Scientist: The target is a DUF1902 domain-containing protein from Eremococcus coleocola: MYYYFEKNKGKWHVKLDGKDKDLLDSFLQVEGASFADLIMDAIQEVKTSRQKSEFSGNTFSLNLDSNQALISDELGEQEIKLTSQDFISIFLFWSRLSRR

The starting nanobody, numbered sequentially along its chain, is: QVQLQESGGGLVQPGGSLRLSCAASGRIFSDEFMSWFRQAPGKEREFVAVAFGSGGIQFYADSVQGRFTVSRDDAKNTVYLQMNSLKPEDTAVYYCAIFTLYGVPSDKTYWGQGTQVTVSS

Here is the predicted structure of the unmutated complex.
Amino acid sequence: MYYYFEKNKGKWHVKLDGKDKDLLDSFLQVEGASFADLIMDAIQEVKTSRQKSEFSGNTFSLNLDSNQALISDELGEQEIKLTSQDFISIFLFWSRLSRR
Amino acid sequence: QVQLQESGGGLVQPGGSLRLSCAASGRIFSDEFMSWFRQAPGKEREFVAVAFGSGGIQFYADSVQGRFTVSRDDAKNTVYLQMNSLKPEDTAVYYCAIFTLYGVPSDKTYWGQGTQVTVSS
């Protein structure tokens, strides 16, 4: 399984091959642009200190350490887990694509 | 300073293949994105493919997924784009780009001069 990027109606989306719904894409669309600096701060904290970091947005939260990223909705009904390297590279590249 | 030199463009028939190369003349860090973008006449430059890290992380645009393969050879400071099953809509100038992660070190992008790919009967 692998991630890929799709531009739809002027916005970049991340997709996971073999999945119909992608909580990671929902996190990026809802939180990614509005709170990019805070998410970057959480990423930088893990990279520099190798300790856990956390971001809580309007709809989703991110728990990040040196090995794993956990994204969950604020109601706790859905979650996705991926490697921290995948999350960081996806978020950084998505942010770069979405910047004008 | 990093300087980028693309090569491998040309004219090819639909269904054909080309392999682009981009040689970098400066130091490349494992935490940098080595990427391919393309621009057709009258259109915005669009993302094609990216290779990140020594671990072989790769991302593609949906339009090229399954047809194009990006790879990097850090020993040669080179990124490659293998383009298979080419279509007329792949016609564009292809640019190599290298950029760093957000934050420190600086968020700087290096671009090559581009290489023309033309897919036509």
């Amino acid at each position: 399984m692998y991630y890929y990027f799709e531009k739809n109606k002027g916005k970049w989306h991340v997709k996971l091959d073999g999945k119909d719904k992608d909580l990671l894409d929902s996190f990026l669309q809802v939180e990614g642009a509005s709170f990019a600096d805070l998410i970057m701060d959480a990423i930088q904290e893990v990279k520099t200190s190798r300790q856990k970091s956390e971001f809580s947005g309007n709809t989703f939260s991110l728990n990040l350490d040196s090995n794993q990223a956990l994204i969950s909705d604020e109601l706790g009904e859905q979650e996705i887990k991926l490697t921290s390297q995948d999350f960081i590279s996806i978020f950084l590249f998505w942010s770069r694509l979405s910047r004008r | 300073q990093v300087q980028l030199q693309e090569s491998g463009g040309g004219l090819v028939q639909p269904g054909g293949s080309l392999r682009l190369s981009c040689a970098a003349s400066g130091r490349i860090f494992s935490d940098e994105f080595m990427s391919w973008f393309r621009q057709a006449p009258g259109k915005e430059r669009e993302f094609v493919a990216v290779a990140f890290g020594s671990g072989g992380i790769q991302f593609y645009a949906d339009s090229v997924q399954g047809r194009f393969t990006v790879s990097r050879d850090d020993a040669k400071n080179t990124v490659y784009l293998q383009m298979n099953s080419l279509k007329p809509e792949d016609t564009a100038v292809y640019y190599c780009a290298i950029f760093t992660l957000y934050g420190v070190p600086s968020d700087k992008t290096y671009w090559g001069q581009g290489t023309q790919v033309t897919v036509s009967s």

All structures and binding outcomes here are computed, not measured.

What happens with the binder's Phe52 to Pro in CDR2 and Pro105 to Tyr in CDR3?

Colleague: Predicted binding is stronger, and both carry forward. Pro52 rests against target Ser89 as Phe did, and neither residue at 105 holds a steady contact. Binder Ile57 shifts from target Gln85 toward Tyr2, Tyr3 and Asp86, so a resettled CDR2 may contribute.

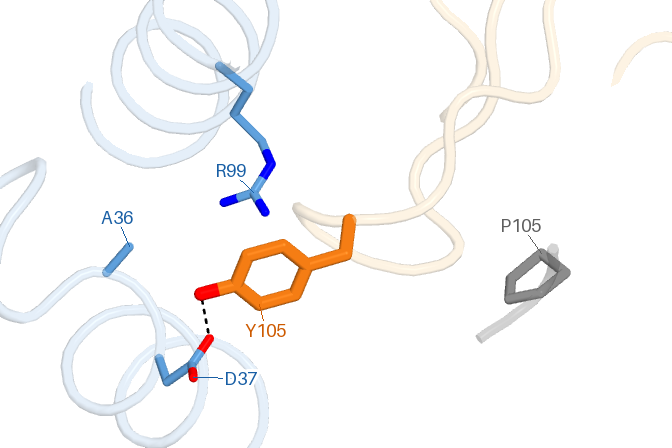
Pro105 to Tyr near target Ala36, Asp37 and Arg99, with the old binder overlaid on the new pose (old side chain gray, new orange, target blue). Only one of the repeated predictions is pictured each time, with dashes for its possible hydrogen bonds; some don't hold up in repeat predictions, and the text doesn't count them.

Scientist: Next, Gly103 to Asn, Val104 to Pro and Asp107 to Glu, all in CDR3?

Colleague: That scores below the working design. Positions 103 and 104 still lack steady contacts. Where Asp107 grazed target Arg96, Glu forms a salt bridge with target Arg99, but binder Tyr60 loses its backbone hydrogen bond to target Tyr3, which may outweigh the gain.

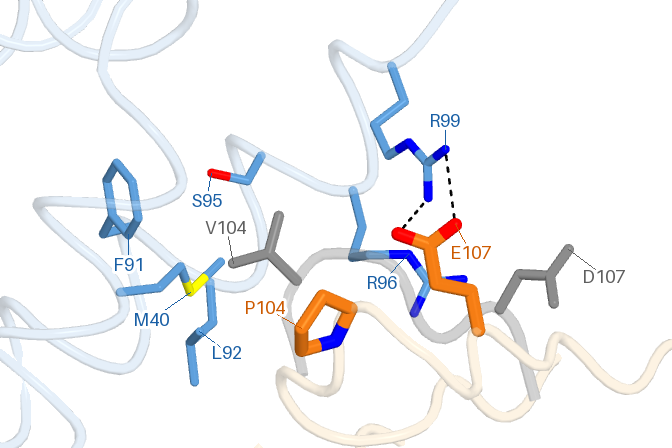
Asp107 to Glu and Val104 to Pro, with target Leu92, Arg96 and Arg99.

Scientist: And Ile57 to Asp alone?

Colleague: The calculation disfavors it. Ile57 lies against the target's Met1, Tyr2, Tyr3 and Asp86, and hydrogen-bonds to Asp86 through the backbone. Asp keeps only the packing on Asp86 and brings two negative charges together. Repulsion and lost nonpolar contact probably both hurt.

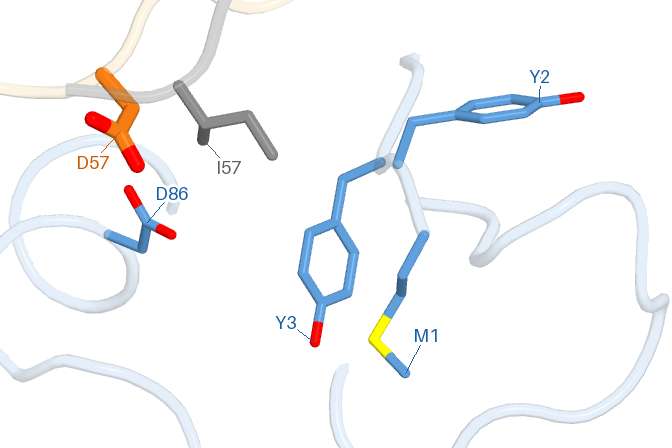
Ile57 to Asp beside target Met1, Tyr2, Tyr3 and Asp86.

Scientist: What about Ile57 to Thr, with Phe99 to Leu and Asp107 to Ala in CDR3?

Colleague: Predicted binding is weaker. Phe99 had leaned on target Phe93 and Arg96, but the variant has no reliable placement, so its contacts can't be read and no single substitution can be blamed.

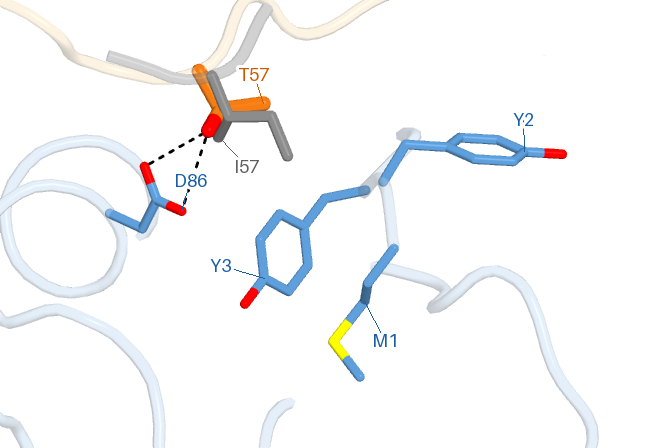
Ile57 to Thr, with target Met1, Tyr2, Tyr3 and Asp86.

Scientist: How do Leu101 to Phe, Ser106 to Asn and Thr109 to Pro fare in CDR3?

Colleague: They score about level, so the working design stays. The ring at 101 extends contact from target Leu92 to Phe93 and Arg96, while position 106 remains unengaged. Pro109 lacks the hydroxyl of Thr and loses its hydrogen bond to Arg96. Gains and losses may cancel.

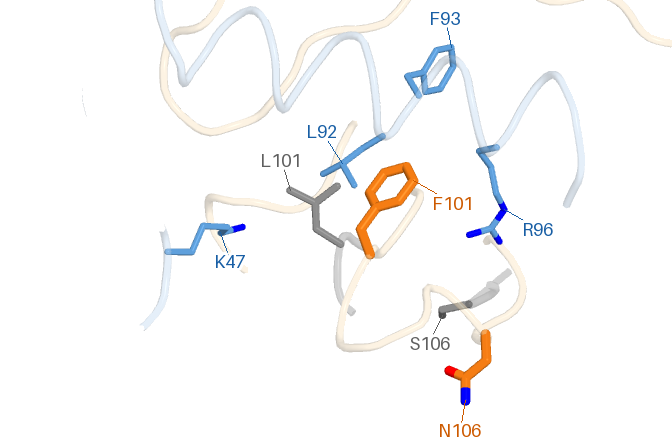
Leu101 to Phe and Ser106 to Asn, with target Lys47, Leu92, Phe93 and Arg96.

Scientist: Suppose we take Ile57 to Phe, Phe99 to Tyr and Gly103 to Met?

Colleague: Predicted binding is much weaker, and the pose is uncertain. Every side chain grows, including those at 57 and 99 that already meet the target. Crowding is plausible, but unconfirmed.

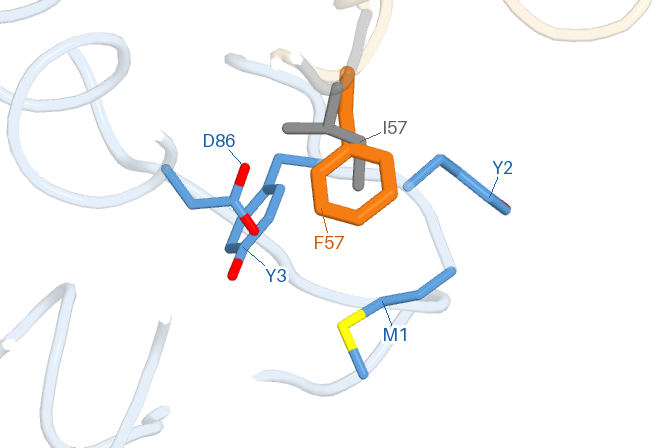
Ile57 to Phe near target Met1, Tyr2, Tyr3 and Asp86.

Scientist: What does Lys108 to Tyr do in CDR3?

Colleague: It scores above the working design and is kept. Neither side chain has a steady target contact, so the interface doesn't explain it. Removing a positive charge from a loop that faces the target's arginines might help.

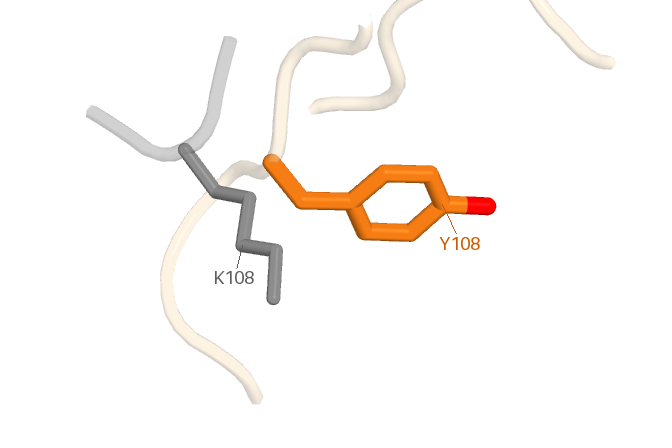
Lys108 to Tyr, with no target residue close enough to draw.

Scientist: Then Phe33 to Ile in CDR1, with Ile57 to Tyr and Thr109 to Ile?

Colleague: That is heavily disfavored, with no dependable pose. It removes the ring resting on target Ser89 and the hydroxyl at a position bonded to target Arg96, while adding bulk beside target Tyr2 and Tyr3. Any of these could matter.

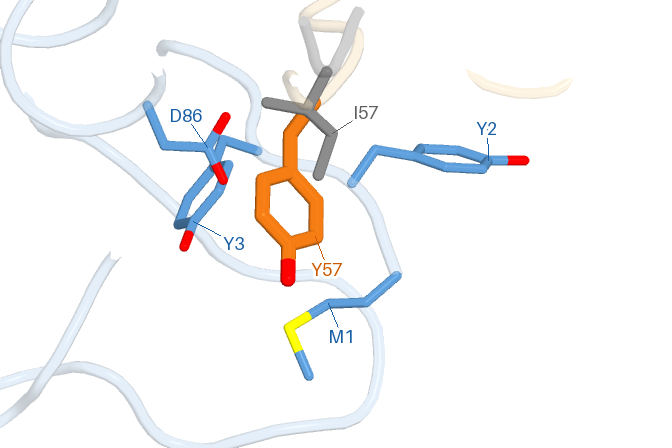
Ile57 to Tyr alongside target Met1, Tyr2, Tyr3 and Asp86.

Scientist: How about Ile57 to Glu with Phe99 to Ile?

Colleague: The pair scores far below the working design and can't be placed confidently. Glu would put negative charge near target Asp86, as Asp did, though losing the binder's ring against target Phe93 may contribute.

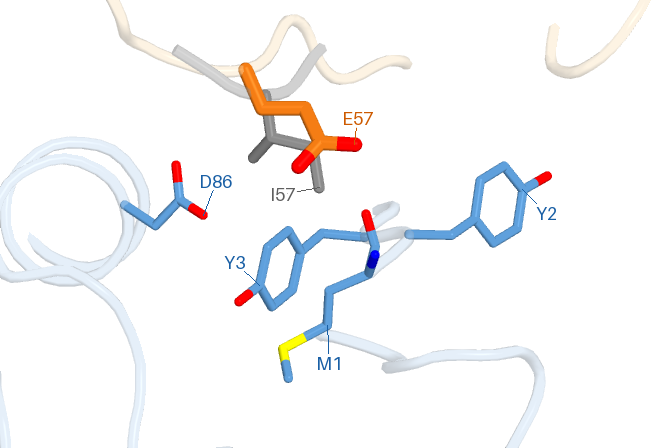
Ile57 to Glu, with target Met1, Tyr2, Tyr3 and Asp86.

Scientist: And Gly56 to Tyr in CDR2, with Phe99 to Gln and Leu101 to Gly?

Colleague: Predicted binding falls sharply, and the pose is unreliable. Gly56 only brushed target Gln85 and Asp86, but Phe99 and Leu101 covered target Leu92, Phe93 and Arg96. A polar amide and a glycine would probably cover that largely nonpolar helical patch poorly.

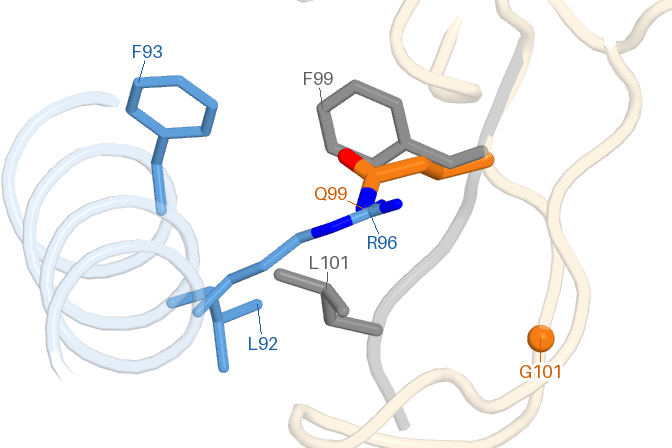
Phe99 to Gln and Leu101 to Gly, overlaid on the earlier pose, with target Leu92, Phe93 and Arg96.

Scientist: What of Gly53 to Glu and Ser54 to Thr in CDR2, plus Asp107 to Ile?

Colleague: The calculation strongly disfavors them. Gly53 and Ser54 made backbone hydrogen bonds to target Gln85; Glu53 still bonds to it, but Thr54 just skims it. Ile107 packs against target Arg96, yet binder residues 57 and 60 lose backbone bonds to target Asp86 and Tyr3. Replacing the flexible glycine may distort CDR2.

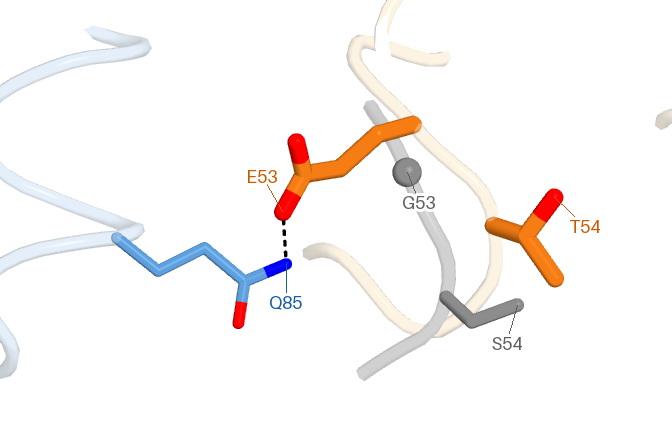
Gly53 to Glu and Ser54 to Thr beside target Gln85.

Scientist: What comes of Ile57 to Thr, Phe59 to Leu in CDR2, and Phe99 to Leu?

Colleague: Predicted binding is stronger, and all three enter the working design. Thr57 gives up packing but keeps the backbone bond to target Asp86 and adds another hydrogen bond to it, as suits a hydroxyl beside a carboxylate. Leu59 trades target Ser89 and Phe93 for Tyr3, retaining Phe5 and Ile90. Leu99 preserves the old contacts, and binder Asp107 gains a salt bridge to target Arg96. Thr57 and Leu99 were disfavored earlier alongside Ala107, so context evidently matters.

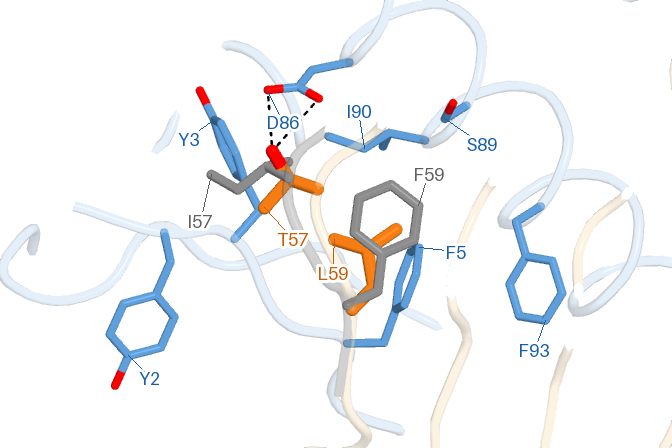
Phe59 to Leu and Ile57 to Thr, with target Tyr3, Phe5, Asp86 and Ile90.

Scientist: Now Gly55 to Ala in CDR2, Leu99 to Ile and Asp107 to Ser?

Colleague: The prediction is essentially unchanged, and they aren't kept. Position 55 still grazes target Gln85, while Ile99 holds target Phe93 but releases Arg96. Ser107 replaces the salt bridges to target Arg96 and Arg99 with a hydrogen bond to Arg96, suggesting the charge is dispensable here.

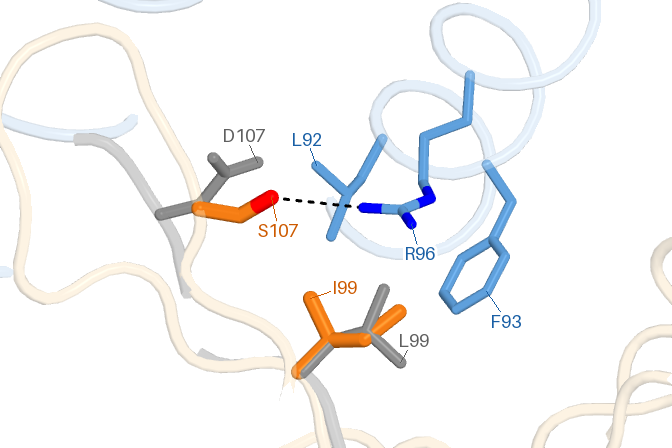
Leu99 to Ile and Asp107 to Ser, with the old binder overlaid on the new pose, near target Leu92, Phe93 and Arg96.

Scientist: Within CDR2, what about Val50 to Ile, Ser54 to Gln and Leu59 to Ile?

Colleague: They score below the working design. Ile50 keeps target Phe93 and Ile59 adds target Ser89, but Gln54 loses the backbone bond to target Gln85. These modest changes don't identify a cause.

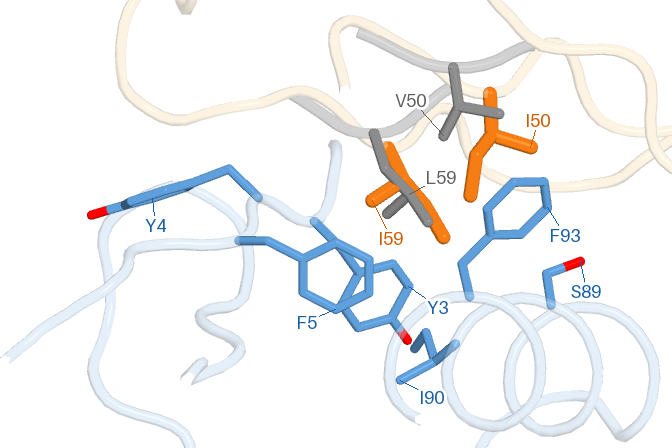
Leu59 to Ile and Val50 to Ile, with target Tyr3, Phe5, Ser89, Ile90 and Phe93.

Scientist: And Tyr102 to Gln by itself, in CDR3?

Colleague: Predicted binding weakens. Both residues make only glancing contact with target Gln44, so the contacts give no reason. The ring may help shape the loop.

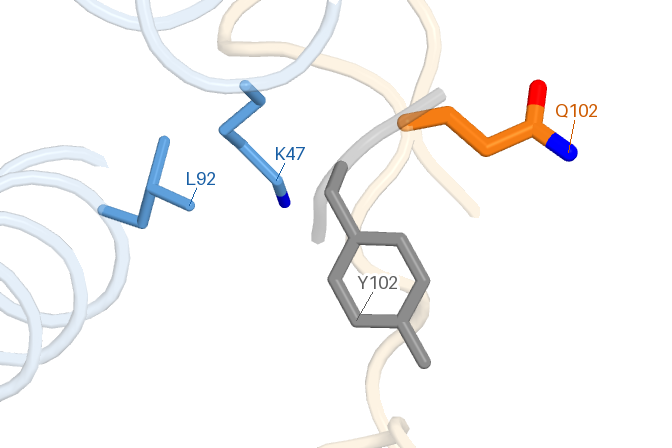
Tyr102 to Gln near target Lys47 and Leu92.

Scientist: How does Pro52 to Asp with Ser54 to Tyr do?

Colleague: It scores far lower. Asp52 adds a hydrogen bond to target Ser89, but Tyr54 loses the backbone bond to target Gln85. Binder Thr57 also loses its backbone bond to target Asp86, and Asp107 its bridge to Arg96. Exchanging rigid proline for a charge may unsettle the loop.

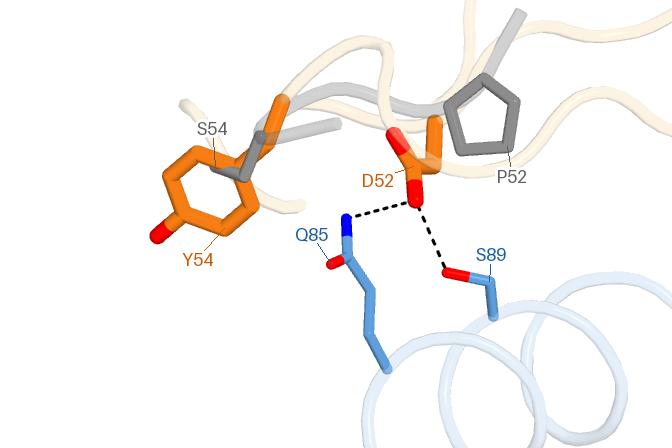
Pro52 to Asp and Ser54 to Tyr, with target Gln85 and Ser89.

Scientist: What about Gly56 to Ala with Leu59 to Phe?

Colleague: The calculation favors the pair, and both are adopted. Ala's methyl turns a light touch on target Gln85 into packing, and the larger Phe59 regains target Ser89 and Phe93. Either could help, despite binder Ser54 losing its backbone bond to Gln85.

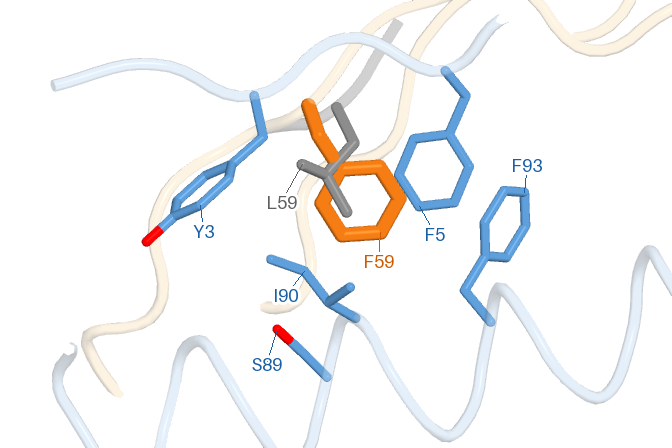
Leu59 to Phe among target Tyr3, Phe5, Ser89, Ile90 and Phe93.

Scientist: And Ser54 to Asn, Phe59 to Ile and Gly103 to Arg?

Colleague: Predicted binding is stronger, making this the working design. Position 54 still skims target Gln85. Ile59 keeps target Tyr3, Phe5 and Ile90 but releases Ser89 and Phe93. Arg103 has no steady partner, where Gly brushed target Met40 and Leu92. However, binder Tyr102 and Val104 gain packing on target Ile88 and Lys47, so a repositioned CDR3 may compensate for lost polar bonds to Arg96.

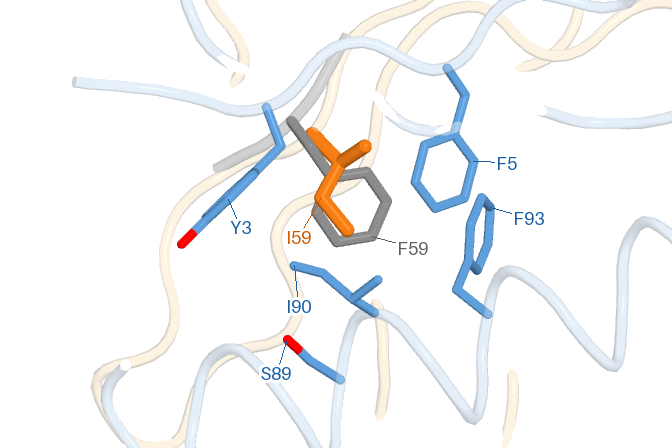
Phe59 to Ile among target Tyr3, Phe5, Ser89, Ile90 and Phe93.

Scientist: What happens with Phe33 to Leu and Thr57 to Ile?

Colleague: They are strongly disfavored. Leu33 keeps target Phe93 but loses Ser89. Ile57 adds packing on target Met1 and Asp86 but forfeits the extra hydrogen bond to Asp86, and binder Leu101 leaves target Phe93 and Arg96. Ile57 served in earlier working designs, which casts suspicion on the lost ring without isolating it.

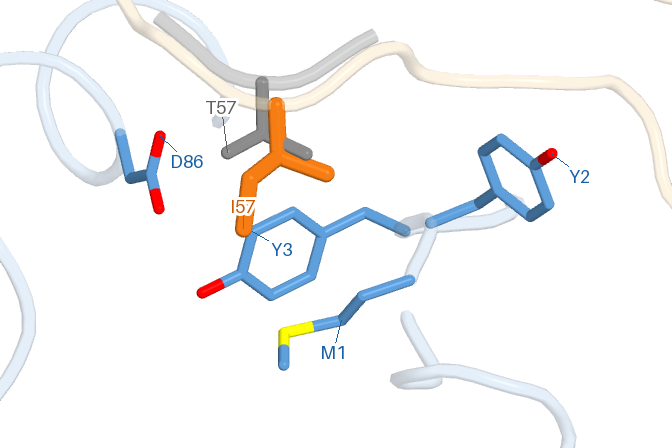
Thr57 to Ile beside target Met1, Tyr2, Tyr3 and Asp86.

Scientist: Which design comes out best overall?

Colleague: The one from the round introducing Asn54, Ile59 and Arg103, which also carries Pro52, Ala56, Thr57, Leu99, Tyr105 and Tyr108. It scores far above the start, with a confidently predicted interface: QVQLQESGGGLVQPGGSLRLSCAASGRIFSDEFMSWFRQAPGKEREFVAVAPGNGATQIYADSVQGRFTVSRDDAKNTVYLQMNSLKPEDTAVYYCAILTLYRVYSDYTYWGQGTQVTVSS

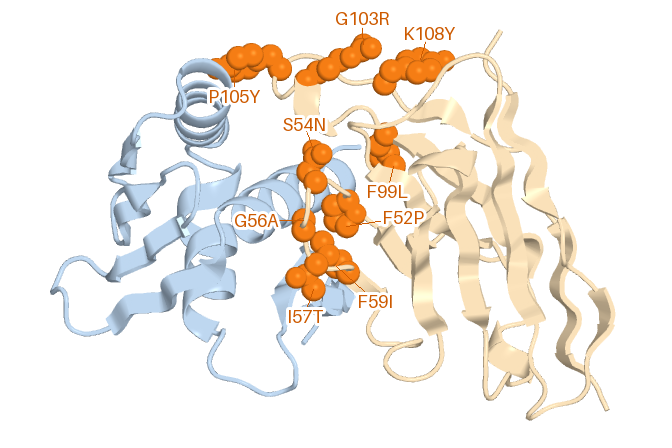
The final complex, target pale blue and binder pale orange, with side chains that differ from the start as orange spheres.

Scientist: So what does this target want from a binder?

Colleague: The predictions favor nonpolar cover for the target's helical Leu92, Phe93 and Leu97, supplied by binder Phe33, Phe37, Phe47, Val50, Leu99 and Leu101. They also favor backbone pairing of framework Tyr60 and Asp62 with the target's strand at Tyr3 and Phe5, with Leu, Phe or Ile alongside at binder position 59.

In CDR2, favored designs have Pro52 against target Ser89, small Ala56 against Gln85, and uncharged, beta-branched Thr57 bonding to Asp86. In CDR3, they keep aromatics at 102 and 108, and Asp107 pairs with target Arg99, though Ser appears tolerable.

The calculation disfavors an acid at 57 and Gln at 102. More tentatively, because these came in combinations, it argues against rings at 57, replacing Phe33 or Gly53, and stripping nonpolar bulk from 99 and 101.